A flat, greasy patch is easy for a binder to cover, and a charged one is easy to answer with opposite charge. The site considered here is both at once: aromatic and aliphatic side chains lie close to lysines, arginines and an aspartate, with loops running along the edge. A binder has to bury the oily part without leaving any charge unpaired, and a small helical protein has few positions with which to do it. The target is nucleoside diphosphate kinase, an enzyme that passes phosphate groups between nucleotides. All the structures and outcomes below are a prediction model's output, and no assay has tested any of them.

Target sequence: MERALLILKPDAVQRGLIGAIISRFEQRGLKFQGLKLMQVDEALARRHYAEHEGKSFFNGLVSYITSAPVVVAVVAGKPGTVELVRAMVGATNPAKAAPGTIRGDFGVDIGRNLIHASDSPESGERETAIFFQPHELIGEWNRALDNWIYE

Starting binder, 73 residues: SNMTKRERLEALRVEKLDLERILPEMGREYAERLQEPSYSDIQADRAFEAISDTAAYRLIVRGQYFALKAELQ

In silico complex, binder last:
Amino acid sequence: MERALLILKPDAVQRGLIGAIISRFEQRGLKFQGLKLMQVDEALARRHYAEHEGKSFFNGLVSYITSAPVVVAVVAGKPGTVELVRAMVGATNPAKAAPGTIRGDFGVDIGRNLIHASDSPESGERETAIFFQPHELIGEWNRALDNWIYE
Amino acid sequence: SNMTKRERLEALRVEKLDLERILPEMGREYAERLQEPSYSDIQADRAFEAISDTAAYRLIVRGQYFALKAELQ
């Protein structure tokens, strides 16, 4: 089982796109293991962006993600789920994101690109541990439709 | 909590100017790193996401600056 961490950024939440974006992943057949609206605090933001500590832009990143509520989610699936999620999200610059992707359908400008998704299985696990406590996650679970989605 | 609106406006002005300097610097570094054979696709994606999030923050600071400036006129 492979997991990806999703963050619907402040712009997606403020634009009222939570339902539209979440439904994409649900309709694709991915399973949620966690889903919450949260206010990211500074300590958590610093852990998320730790690789950029010391850079001139680091404080701006922390200020951005803490500026308004976000929705965080964990989606799980077969090996290859991280790559699948990245394909659904589309190019980081929405102007270059293909139609049919989240960014291509809903985004316009790079500073309003709606969503973060983990870029590797390793990042998916690291980021899940940053944003979710163990008790906030549902592990593997059976869904009535699994026989229709997977072989 | 003790900061006056004029002090807040000045802080926003300084931060707005800093972000106007920082974003082009990020863009130039990104373009330079793309020329390096050892710069991975994952590294490039992470750098570009940092640019995106910084651009998003610049828009917030800019909006707050002009709203407060208009309020104080």
């Amino acid at each position: 089982m492979e997991r990806a961490l999703l963050i619907l950024k402040p712009d997606a939440v403020q634009r009222g796109l939570i339902g539209a974006i979440i439904s994409r992943f649900e309709q694709r057949g991915l399973k949620f293991q966690g889903l919450k609206l949260m206010q990211v605090d500074e300590a958590l933001a610093r852990r998320h962006y730790a690789e950029h500590e010391g850079k001139s832009f680091f404080n701006g990143l922390v200020s951005y993600i803490t500026s308004a509520p976000v929705v965080v989610a964990v989606v799980a699936g077969k090996p290859g789920t991280v790559e699948l999620v990245r394909a659904m999200v589309g190019a980081t610059n929405p102007a270059k994101a293909a139609p049919g992707t989240i960014r291509g359908d809903f985004g316009v400008d790079i500073g309003r690109n709606l969503i973060h998704a983990s870029d590797s299985p390793e990042s998916g696990e690291r980021e899940t541990a940053i944003f979710f406590q163990p008790h906030e996650l549902i592990g593997e679970w059976n869904r009535a439709l699994d026989n229709w989605i997977y072989e | 909590s003790n900061m006056t609106k004029r002090e807040r406006l000045e802080a926003l002005r300084v931060e707005k100017l800093d972000l106007e300097r920082i974003l082009p610097e990020m863009g130039r570094e990104y373009a330079e790193r793309l020329q390096e054979p050892s710069y991975s696709d994952i590294q490039a994606d992470r750098a570009f996401e940092a640019i995106s999030d910084t651009a998003a923050y610049r828009l917030i600071v800019r909006g707050q600056y002009f709203a407060l400036k208009a309020e104080l006129q």

In the starting model, two binder helices met the target. Helix 1 placed Ile22 and Met26 against the target's Phe57. Helix 2 did most of the work. Its Asp45, Arg46, Glu49 and Asp53 paired with target charges, while Phe48, Ala50, Ala56, Tyr57 and Ile60 packed among them. Substitutions were tried one step at a time, each on the reference, meaning the best design so far.

The first step combined two substitutions on helix 2, Asp53→Val and Tyr57→Leu. It was this pair that was evaluated, and the resulting binder was predicted to be far looser than the reference. Asp53 had formed a salt bridge with the target's Lys9, hydrogen-bonded to Tyr49 and packed against Tyr64; Tyr57 had covered Gly60, Ser63 and Tyr64. The model found no reliable placement for the variant. Valine cannot pair with a lysine and leucine is not aromatic, so either loss may have contributed, and the step cannot separate them. The reference stayed as it was.

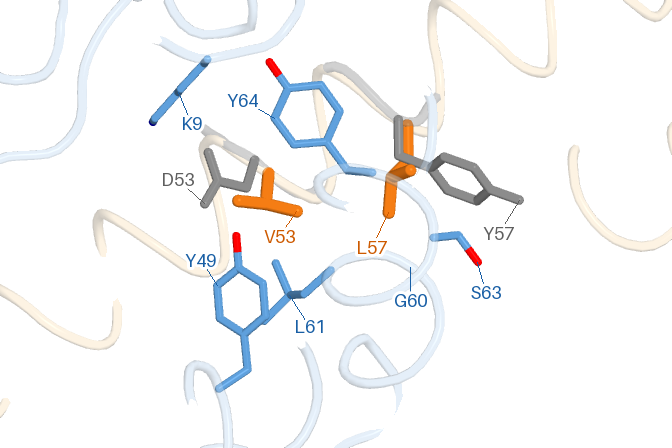
Asp53→Val and Tyr57→Leu, with the variant laid onto the earlier pose, near the target's Lys9, Tyr49 and Tyr64; old side chains are gray, new ones orange and target residues blue. Here and below, any dashes link polar atoms that lie close in one sampled model; some don't hold up in repeat predictions, and the text doesn't count them.

The second step was a single substitution, Ala50→Trp, in the middle of helix 2. In comparison to the reference, the binder carrying it showed a large predicted loss of affinity. Ala50 was a small residue resting on the target's Phe57. With tryptophan there, the model no longer settled on a binding arrangement. The likely reason is size: a very large side chain had to go where a methyl group had been. The alanine stayed.

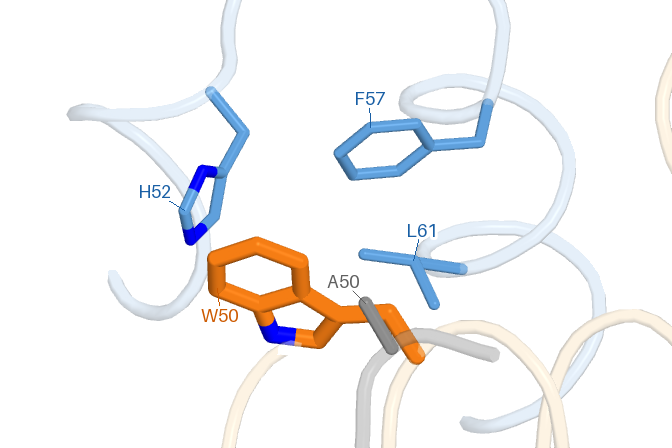
Ala50→Trp beside the target's His52, Phe57 and Leu61.

The third step joined Ile22→Leu on helix 1 with Tyr57→Arg on helix 2. When both were made, predicted binding went down sharply. Ile22 had packed on the target's Ser56 and Phe57, and Tyr57 on Gly60, Ser63 and Tyr64. No dependable pose came back. Leucine for isoleucine is a mild change, whereas arginine swaps an aromatic ring for a flexible positive charge, so the second looks the more disruptive. That is only an inference, since the two were not tested apart. Neither was kept.

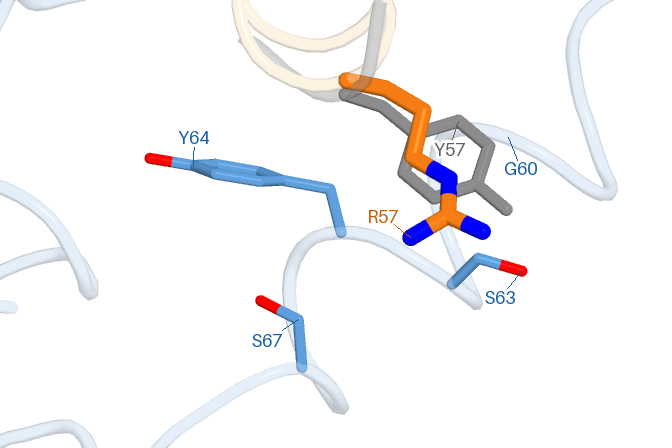
Tyr57→Arg, laid onto the earlier pose, near the target's Gly60, Ser63, Tyr64 and Ser67.

The fourth step paired Arg46→Lys with Ala50→Gly, both on helix 2. With these in place, the binder was predicted to underperform the reference by a wide margin. Arg46 had packed against the target's Asp119, formed a salt bridge with it and hydrogen-bonded to Ser123, while Ala50 had touched Phe57. The variant had no trustworthy pose to inspect. Lysine keeps the positive charge, but glycine removes a side chain and tends to loosen a helix, which may have mattered. The reference was unchanged.

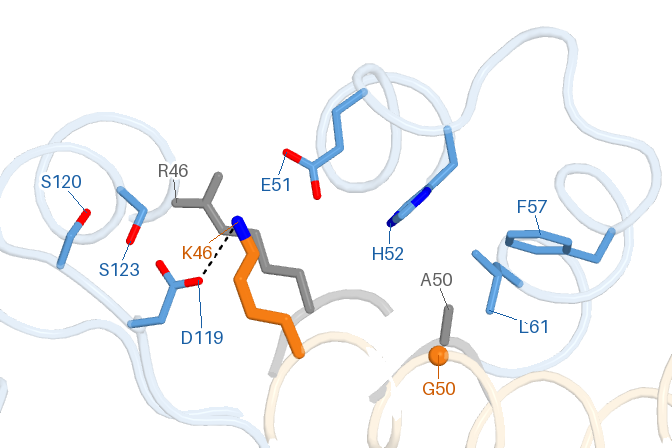
Arg46→Lys and Ala50→Gly, with the target's Asp119, Ser123 and Phe57 among the residues drawn.

The fifth step was Glu29→Tyr on helix 1. It was evaluated alone, and the resulting binder was predicted to be much looser than the reference. Glu29 had made only slight contact with the target's Lys55, yet with tyrosine there the model lost its confident placement of the binder. So little contact does not explain so large a drop, and the cause remains open. Glutamate stayed at this position.

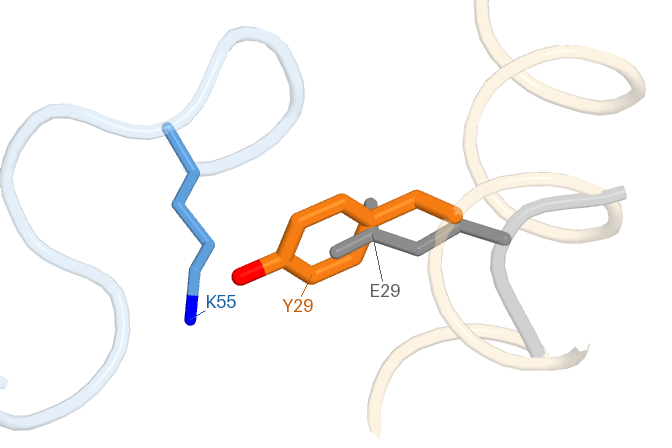
Glu29→Tyr near the target's Lys55.

The sixth step changed two helix 2 residues, Ala50→His and Ile60→Arg. In comparison to the reference, this binder showed a large predicted loss of affinity. Ala50 had rested on the target's Phe57 and Ile60 on Tyr64, both nonpolar contacts. The substitutions put a polar ring and a positive charge in their places, and no convincing pose emerged. Poor company for oily neighbors is a plausible reason, though the pair gives no way to divide the blame. Both originals were retained.

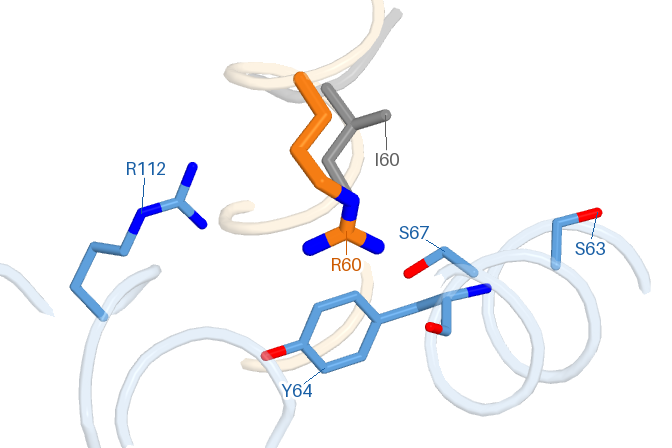
Ile60→Arg, laid onto the earlier pose, near the target's Ser63, Tyr64, Ser67 and Arg112.

The seventh step was Arg46→Ser, on its own. When it was made, predicted binding went down, clearly though less drastically than in the steps before it. This time the pose held, so the contacts could be compared. Arginine's salt bridge and packing with the target's Asp119 were gone, as was its hydrogen bond to Ser123. Serine hydrogen-bonded to the target's Glu51 instead. A short neutral side chain cannot replace a charge pair, which probably accounts for the loss. Arg46 stayed.

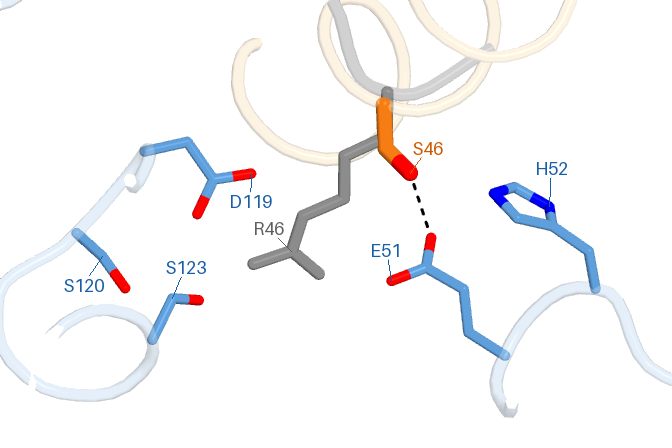
Arg46→Ser near the target's Glu51, Asp119 and Ser123.

The eighth step paired Glu49→Lys with Tyr57→Met on helix 2. With both in place, the binder was predicted to fall far short of the reference. Glu49 had formed a salt bridge with the target's Lys9 and had packed on and hydrogen-bonded to His116; Tyr57 had covered Gly60, Ser63 and Tyr64. The model gave no firm pose for the variant. Lysine facing lysine should repel, a likely contributor, but the loss of the tyrosine came with it. Neither change was carried forward.

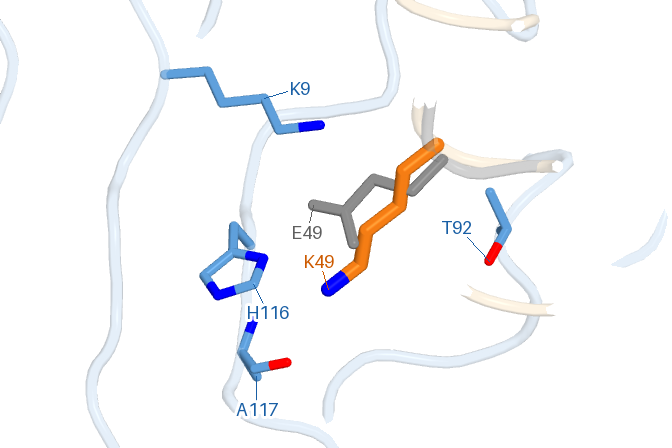
Glu49→Lys, laid onto the earlier pose, near the target's Lys9, Thr92 and His116.

The ninth step made Ala50→Ile and Ser52→Phe together. It was this combination that was evaluated, and the resulting binder was predicted to be far looser than the reference. Ala50 had touched the target's Phe57. Ser52 had packed on Ile110, used its side chain to hydrogen-bond to that residue's backbone, and hydrogen-bonded to Asn113. Again no secure pose was found. Phenylalanine is bulky and cannot make serine's hydrogen bonds, which may be part of the reason, but isoleucine was never tried separately. The reference stood.

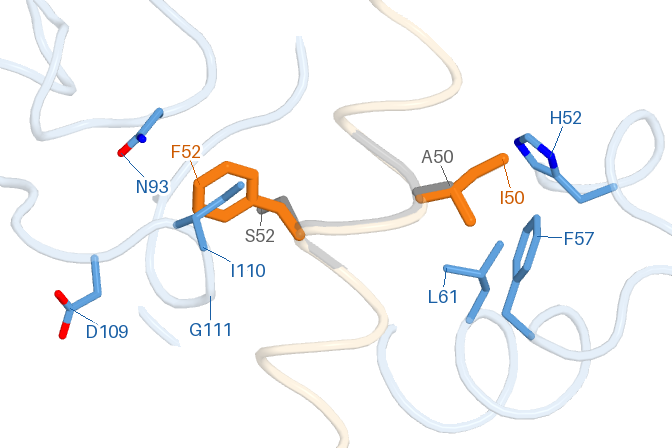
Ala50→Ile and Ser52→Phe, laid onto the earlier pose, near the target's Phe57, Ile110 and Gly111.

The tenth step was Tyr57→Trp, alone. In comparison to the reference, the binder carrying it showed a predicted gain in affinity. The contact list did not change: tryptophan packed on the target's Gly60, Ser63 and Tyr64, just as tyrosine had. The simplest inference is that a larger aromatic surface covered the same patch more fully. Trp57 was carried forward, and this design became the reference.

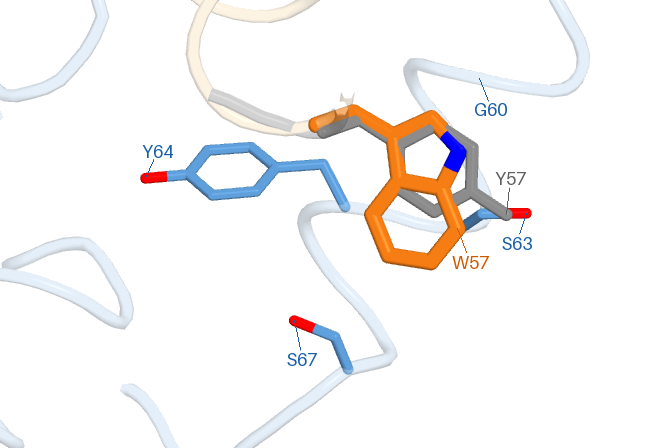
Tyr57→Trp near the target's Gly60, Ser63, Tyr64 and Ser67.

The eleventh step put Glu49→Gly and Asp53→Ala into the Trp57 design. When both were made, predicted binding went down by a large amount. Glu49 had packed on and hydrogen-bonded to the target's His116, and Asp53 had held Lys9 and Tyr49 and packed on Tyr64. In the variant the binder sat differently on the target: Gly49 only grazed His116 and Glu127, and Ala53 packed on Ile130. Removing two acidic side chains probably released the original arrangement, though the share of each is unknown. The reference did not change.

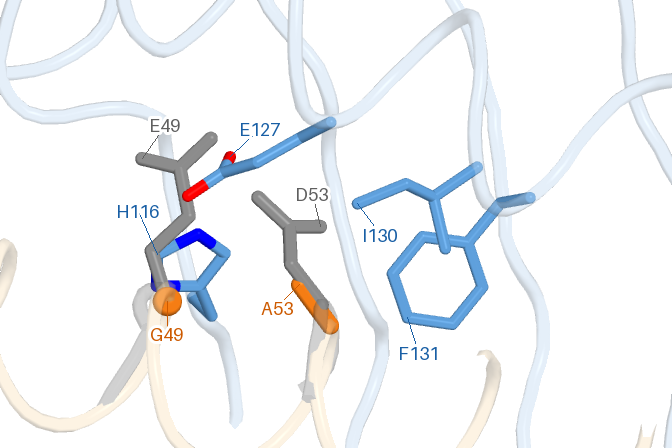
Glu49→Gly and Asp53→Ala, with the old binder laid onto the new pose, near the target's His116, Glu127 and Ile130.

The twelfth step combined Asp41→Glu and Phe48→Met on helix 2. With both in place, the binder was predicted to outperform the reference. Residue 41 had no lasting contact with the target before or after. Phe48 had packed on Thr92, Asn93 and Ile110; Met48 kept Thr92 and Ile110. Nearby, the binder's Glu49 left His116 and gained a salt bridge with the target's Arg103, along with packing and a hydrogen bond to Thr92. That new charge pair may explain the gain, but the credit belongs to the pair of substitutions. Both were carried forward.

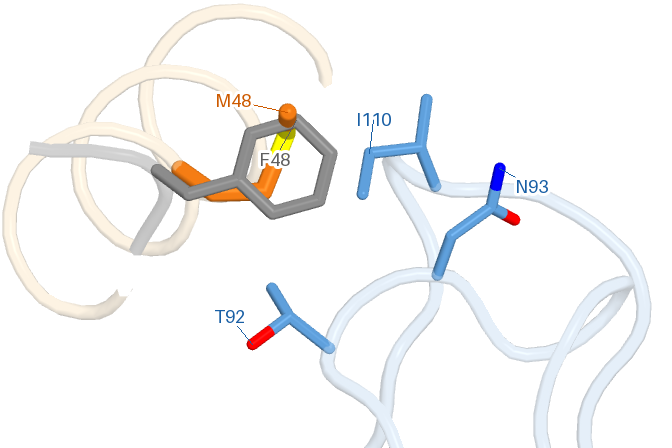
Phe48→Met near the target's Thr92, Asn93 and Ile110.

The thirteenth step was Ile42→Arg, near the start of the contacting stretch of helix 2. It was evaluated alone, and the resulting binder was predicted to be about as tight as the reference. Ile42 had only brushed the target's Asp119. Arg42 packed on that aspartate and hydrogen-bonded to Ser120, yet the extra contacts brought no clear predicted benefit. Perhaps this edge is too exposed for them to count. The isoleucine stayed in the reference.

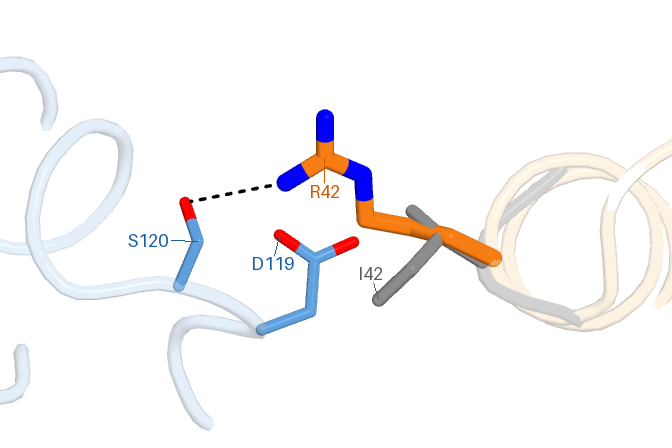
Ile42→Arg near the target's Asp119 and Ser120.

The fourteenth step joined Asn2→Leu, in the binder's leading loop, with Trp57→Arg. In comparison to the reference, this binder showed a large predicted loss of affinity. Residue 2 had no steady target contact in either form. Arg57 still packed on Gly60, Ser63 and Tyr64, but Glu49 lost its packing and hydrogen bond to the target's Thr92 and its hydrogen bond to Asn113. Giving up the aromatic ring is the likelier cause, although the pair does not prove it. Trp57 was retained.

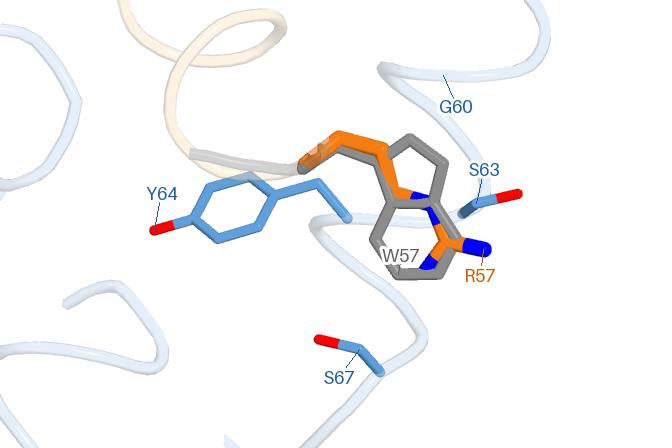
Trp57→Arg near the target's Gly60, Ser63, Tyr64 and Ser67.

The fifteenth step changed two alanines on helix 2, Ala50→Leu and Ala55→Val. When both were made, predicted binding went up. Ala50 had touched only the target's Phe57, while Leu50 packed on His52, Phe57 and Leu61. Ala55 had skimmed Gly111, and Val55 packed on it. Hydrogen bonds from Arg46 to Ser123 and from Asp53 to Tyr49 were lost. Added nonpolar contact probably outweighed them, but the two substitutions cannot be ranked against each other. Both were carried forward.

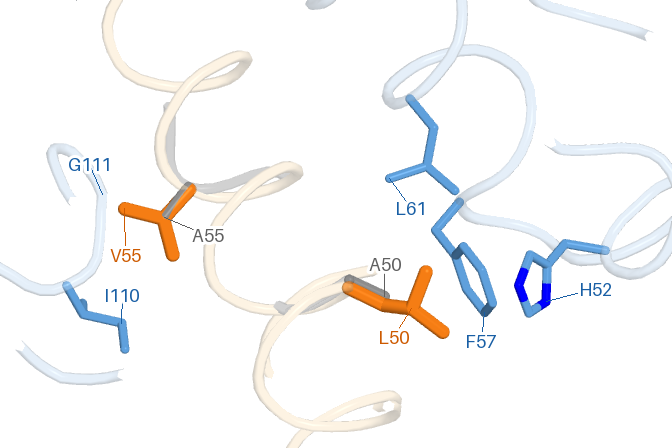
Ala50→Leu and Ala55→Val near the target's His52, Phe57, Leu61 and Gly111.

The sixteenth step was Asp53→Ser, alone. With it in place, the binder was predicted to underperform the reference, by a plain margin. Asp53 had formed a salt bridge with the target's Lys9 and packed on Tyr64. Ser53 made only passing contact with Lys9, Tyr49, Leu61 and Tyr64. Serine is polar but uncharged, so losing the charge pair is the natural explanation. The aspartate stayed.

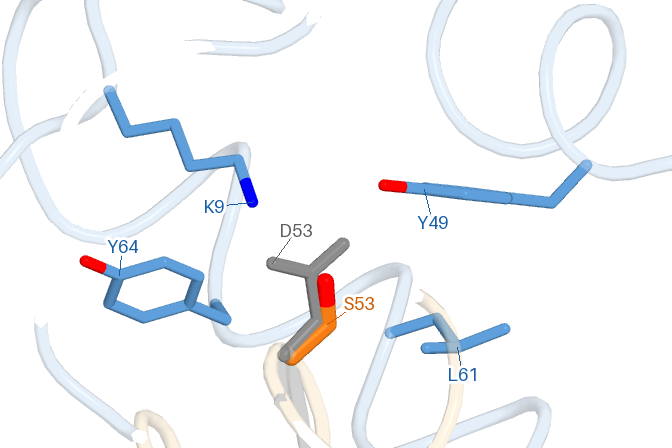
Asp53→Ser near the target's Lys9, Tyr49, Leu61 and Tyr64.

The seventeenth step returned to residue 42 with Ile42→His. It was evaluated alone, and the resulting binder was predicted to bind about as tightly as the reference. His42 packed on the target's Asp119, where isoleucine had made light contact with Asp119 and Arg86. Elsewhere, Arg46 gained a salt bridge with the target's Glu51, while Asp45 lost its own with Arg86 and Leu59 lost its packing on Gly111. These gains and losses may roughly have canceled. Ile42 was kept.

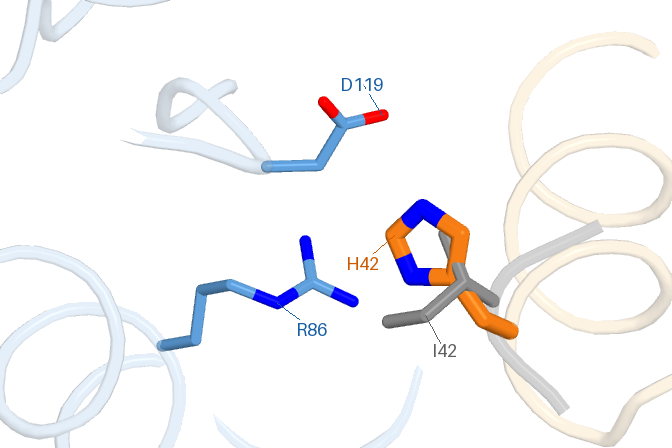
Ile42→His near the target's Arg86 and Asp119.

The eighteenth step paired Glu49→Gln with Ala56→Gly. In comparison to the reference, this binder showed a plain predicted loss of affinity. Glu49 had formed salt bridges with the target's Lys9 and Arg103; Gln49 kept the packing and hydrogen bond to Thr92 but neither salt bridge, nor the hydrogen bond to Asn113. Ala56 had packed on Tyr64 and Gly111, whereas Gly56 offered only a backbone hydrogen bond to Arg112. Loss of negative charge beside two basic residues is a reasonable cause, with the glycine's part unresolved. Neither was kept.

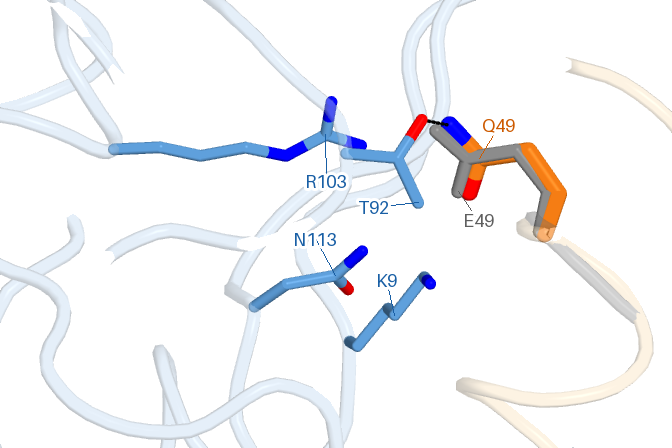
Glu49→Gln near the target's Lys9, Thr92, Arg103 and Asn113.

The nineteenth step was Ile60→Gln, toward the far end of the helix 2 contacts. When it was made, predicted binding stayed about level. Gln60 still packed on the target's Tyr64, as isoleucine had, and added a hydrogen bond to Ser67. That bond may simply have offset the loss of a greasier side chain. The isoleucine remained.

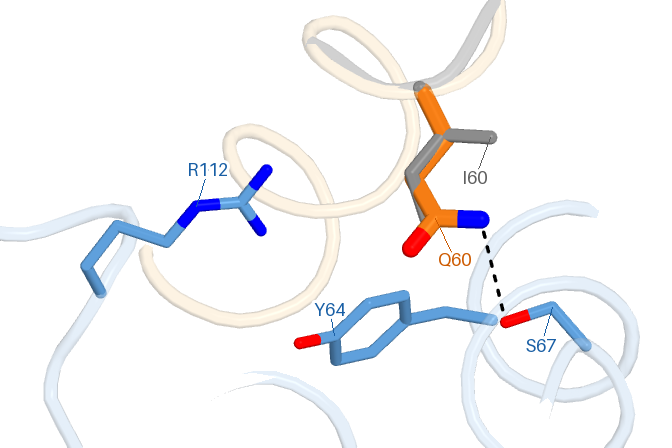
Ile60→Gln near the target's Tyr64, Ser67 and Arg112.

The overall best was therefore the design reached at the fifteenth step, carrying Asp41→Glu, Phe48→Met, Ala50→Leu, Ala55→Val and Tyr57→Trp. It was predicted to bind far better than the starting design, and its modelled interface was a confident one.

Final binder sequence: SNMTKRERLEALRVEKLDLERILPEMGREYAERLQEPSYSEIQADRAMELISDTVAWRLIVRGQYFALKAELQ

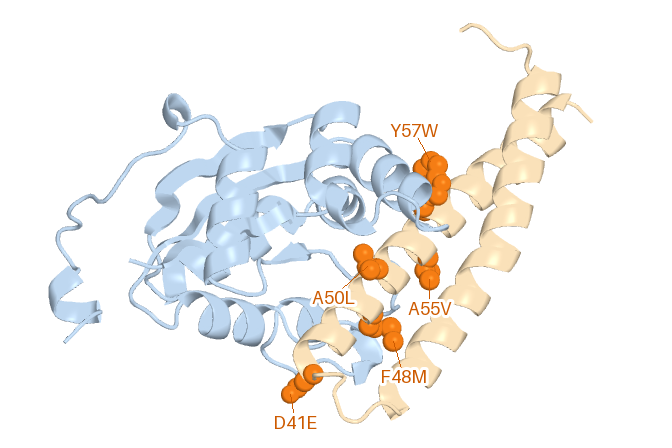
The whole final complex, with the target pale blue, the binder pale orange and the side chains that differ from the start shown as orange spheres.

Taken together, the predictions favor a binder whose second helix alternates acidic and greasy contacts. Position 57 wants a large aromatic side chain over the target's Gly60, Ser63 and Tyr64: tryptophan was favored over tyrosine, while leucine, methionine and arginine appeared only in pairs that fared far worse. Position 53 wants aspartate for Lys9, since serine alone was costly. Position 49 seems to want glutamate, placed to meet Lys9 and Arg103, although lysine, glycine and glutamine were each tested alongside another change. Position 46 wants arginine facing Asp119; serine weakened predicted binding, and lysine was never isolated.

Position 50 is more delicate. Leucine, introduced with Val55, reached His52, Phe57 and Leu61 in a favored design, but tryptophan alone was predicted to be very harmful, so moderate greasy bulk looks safer than maximum size. Methionine at 48 was favored only together with Glu41. Serine at 52 is worth keeping for its hydrogen bonds around Ile110 and Asn113, though its one replacement was tested in a pair. Positions 42 and 60 tolerated the single polar substitutions tried, so they may be places to adjust other properties. What to avoid, on these predictions, is removing the acidic partners of Lys9, giving up the aromatic at 57, or assuming that a position with little contact, such as Glu29, is free to change.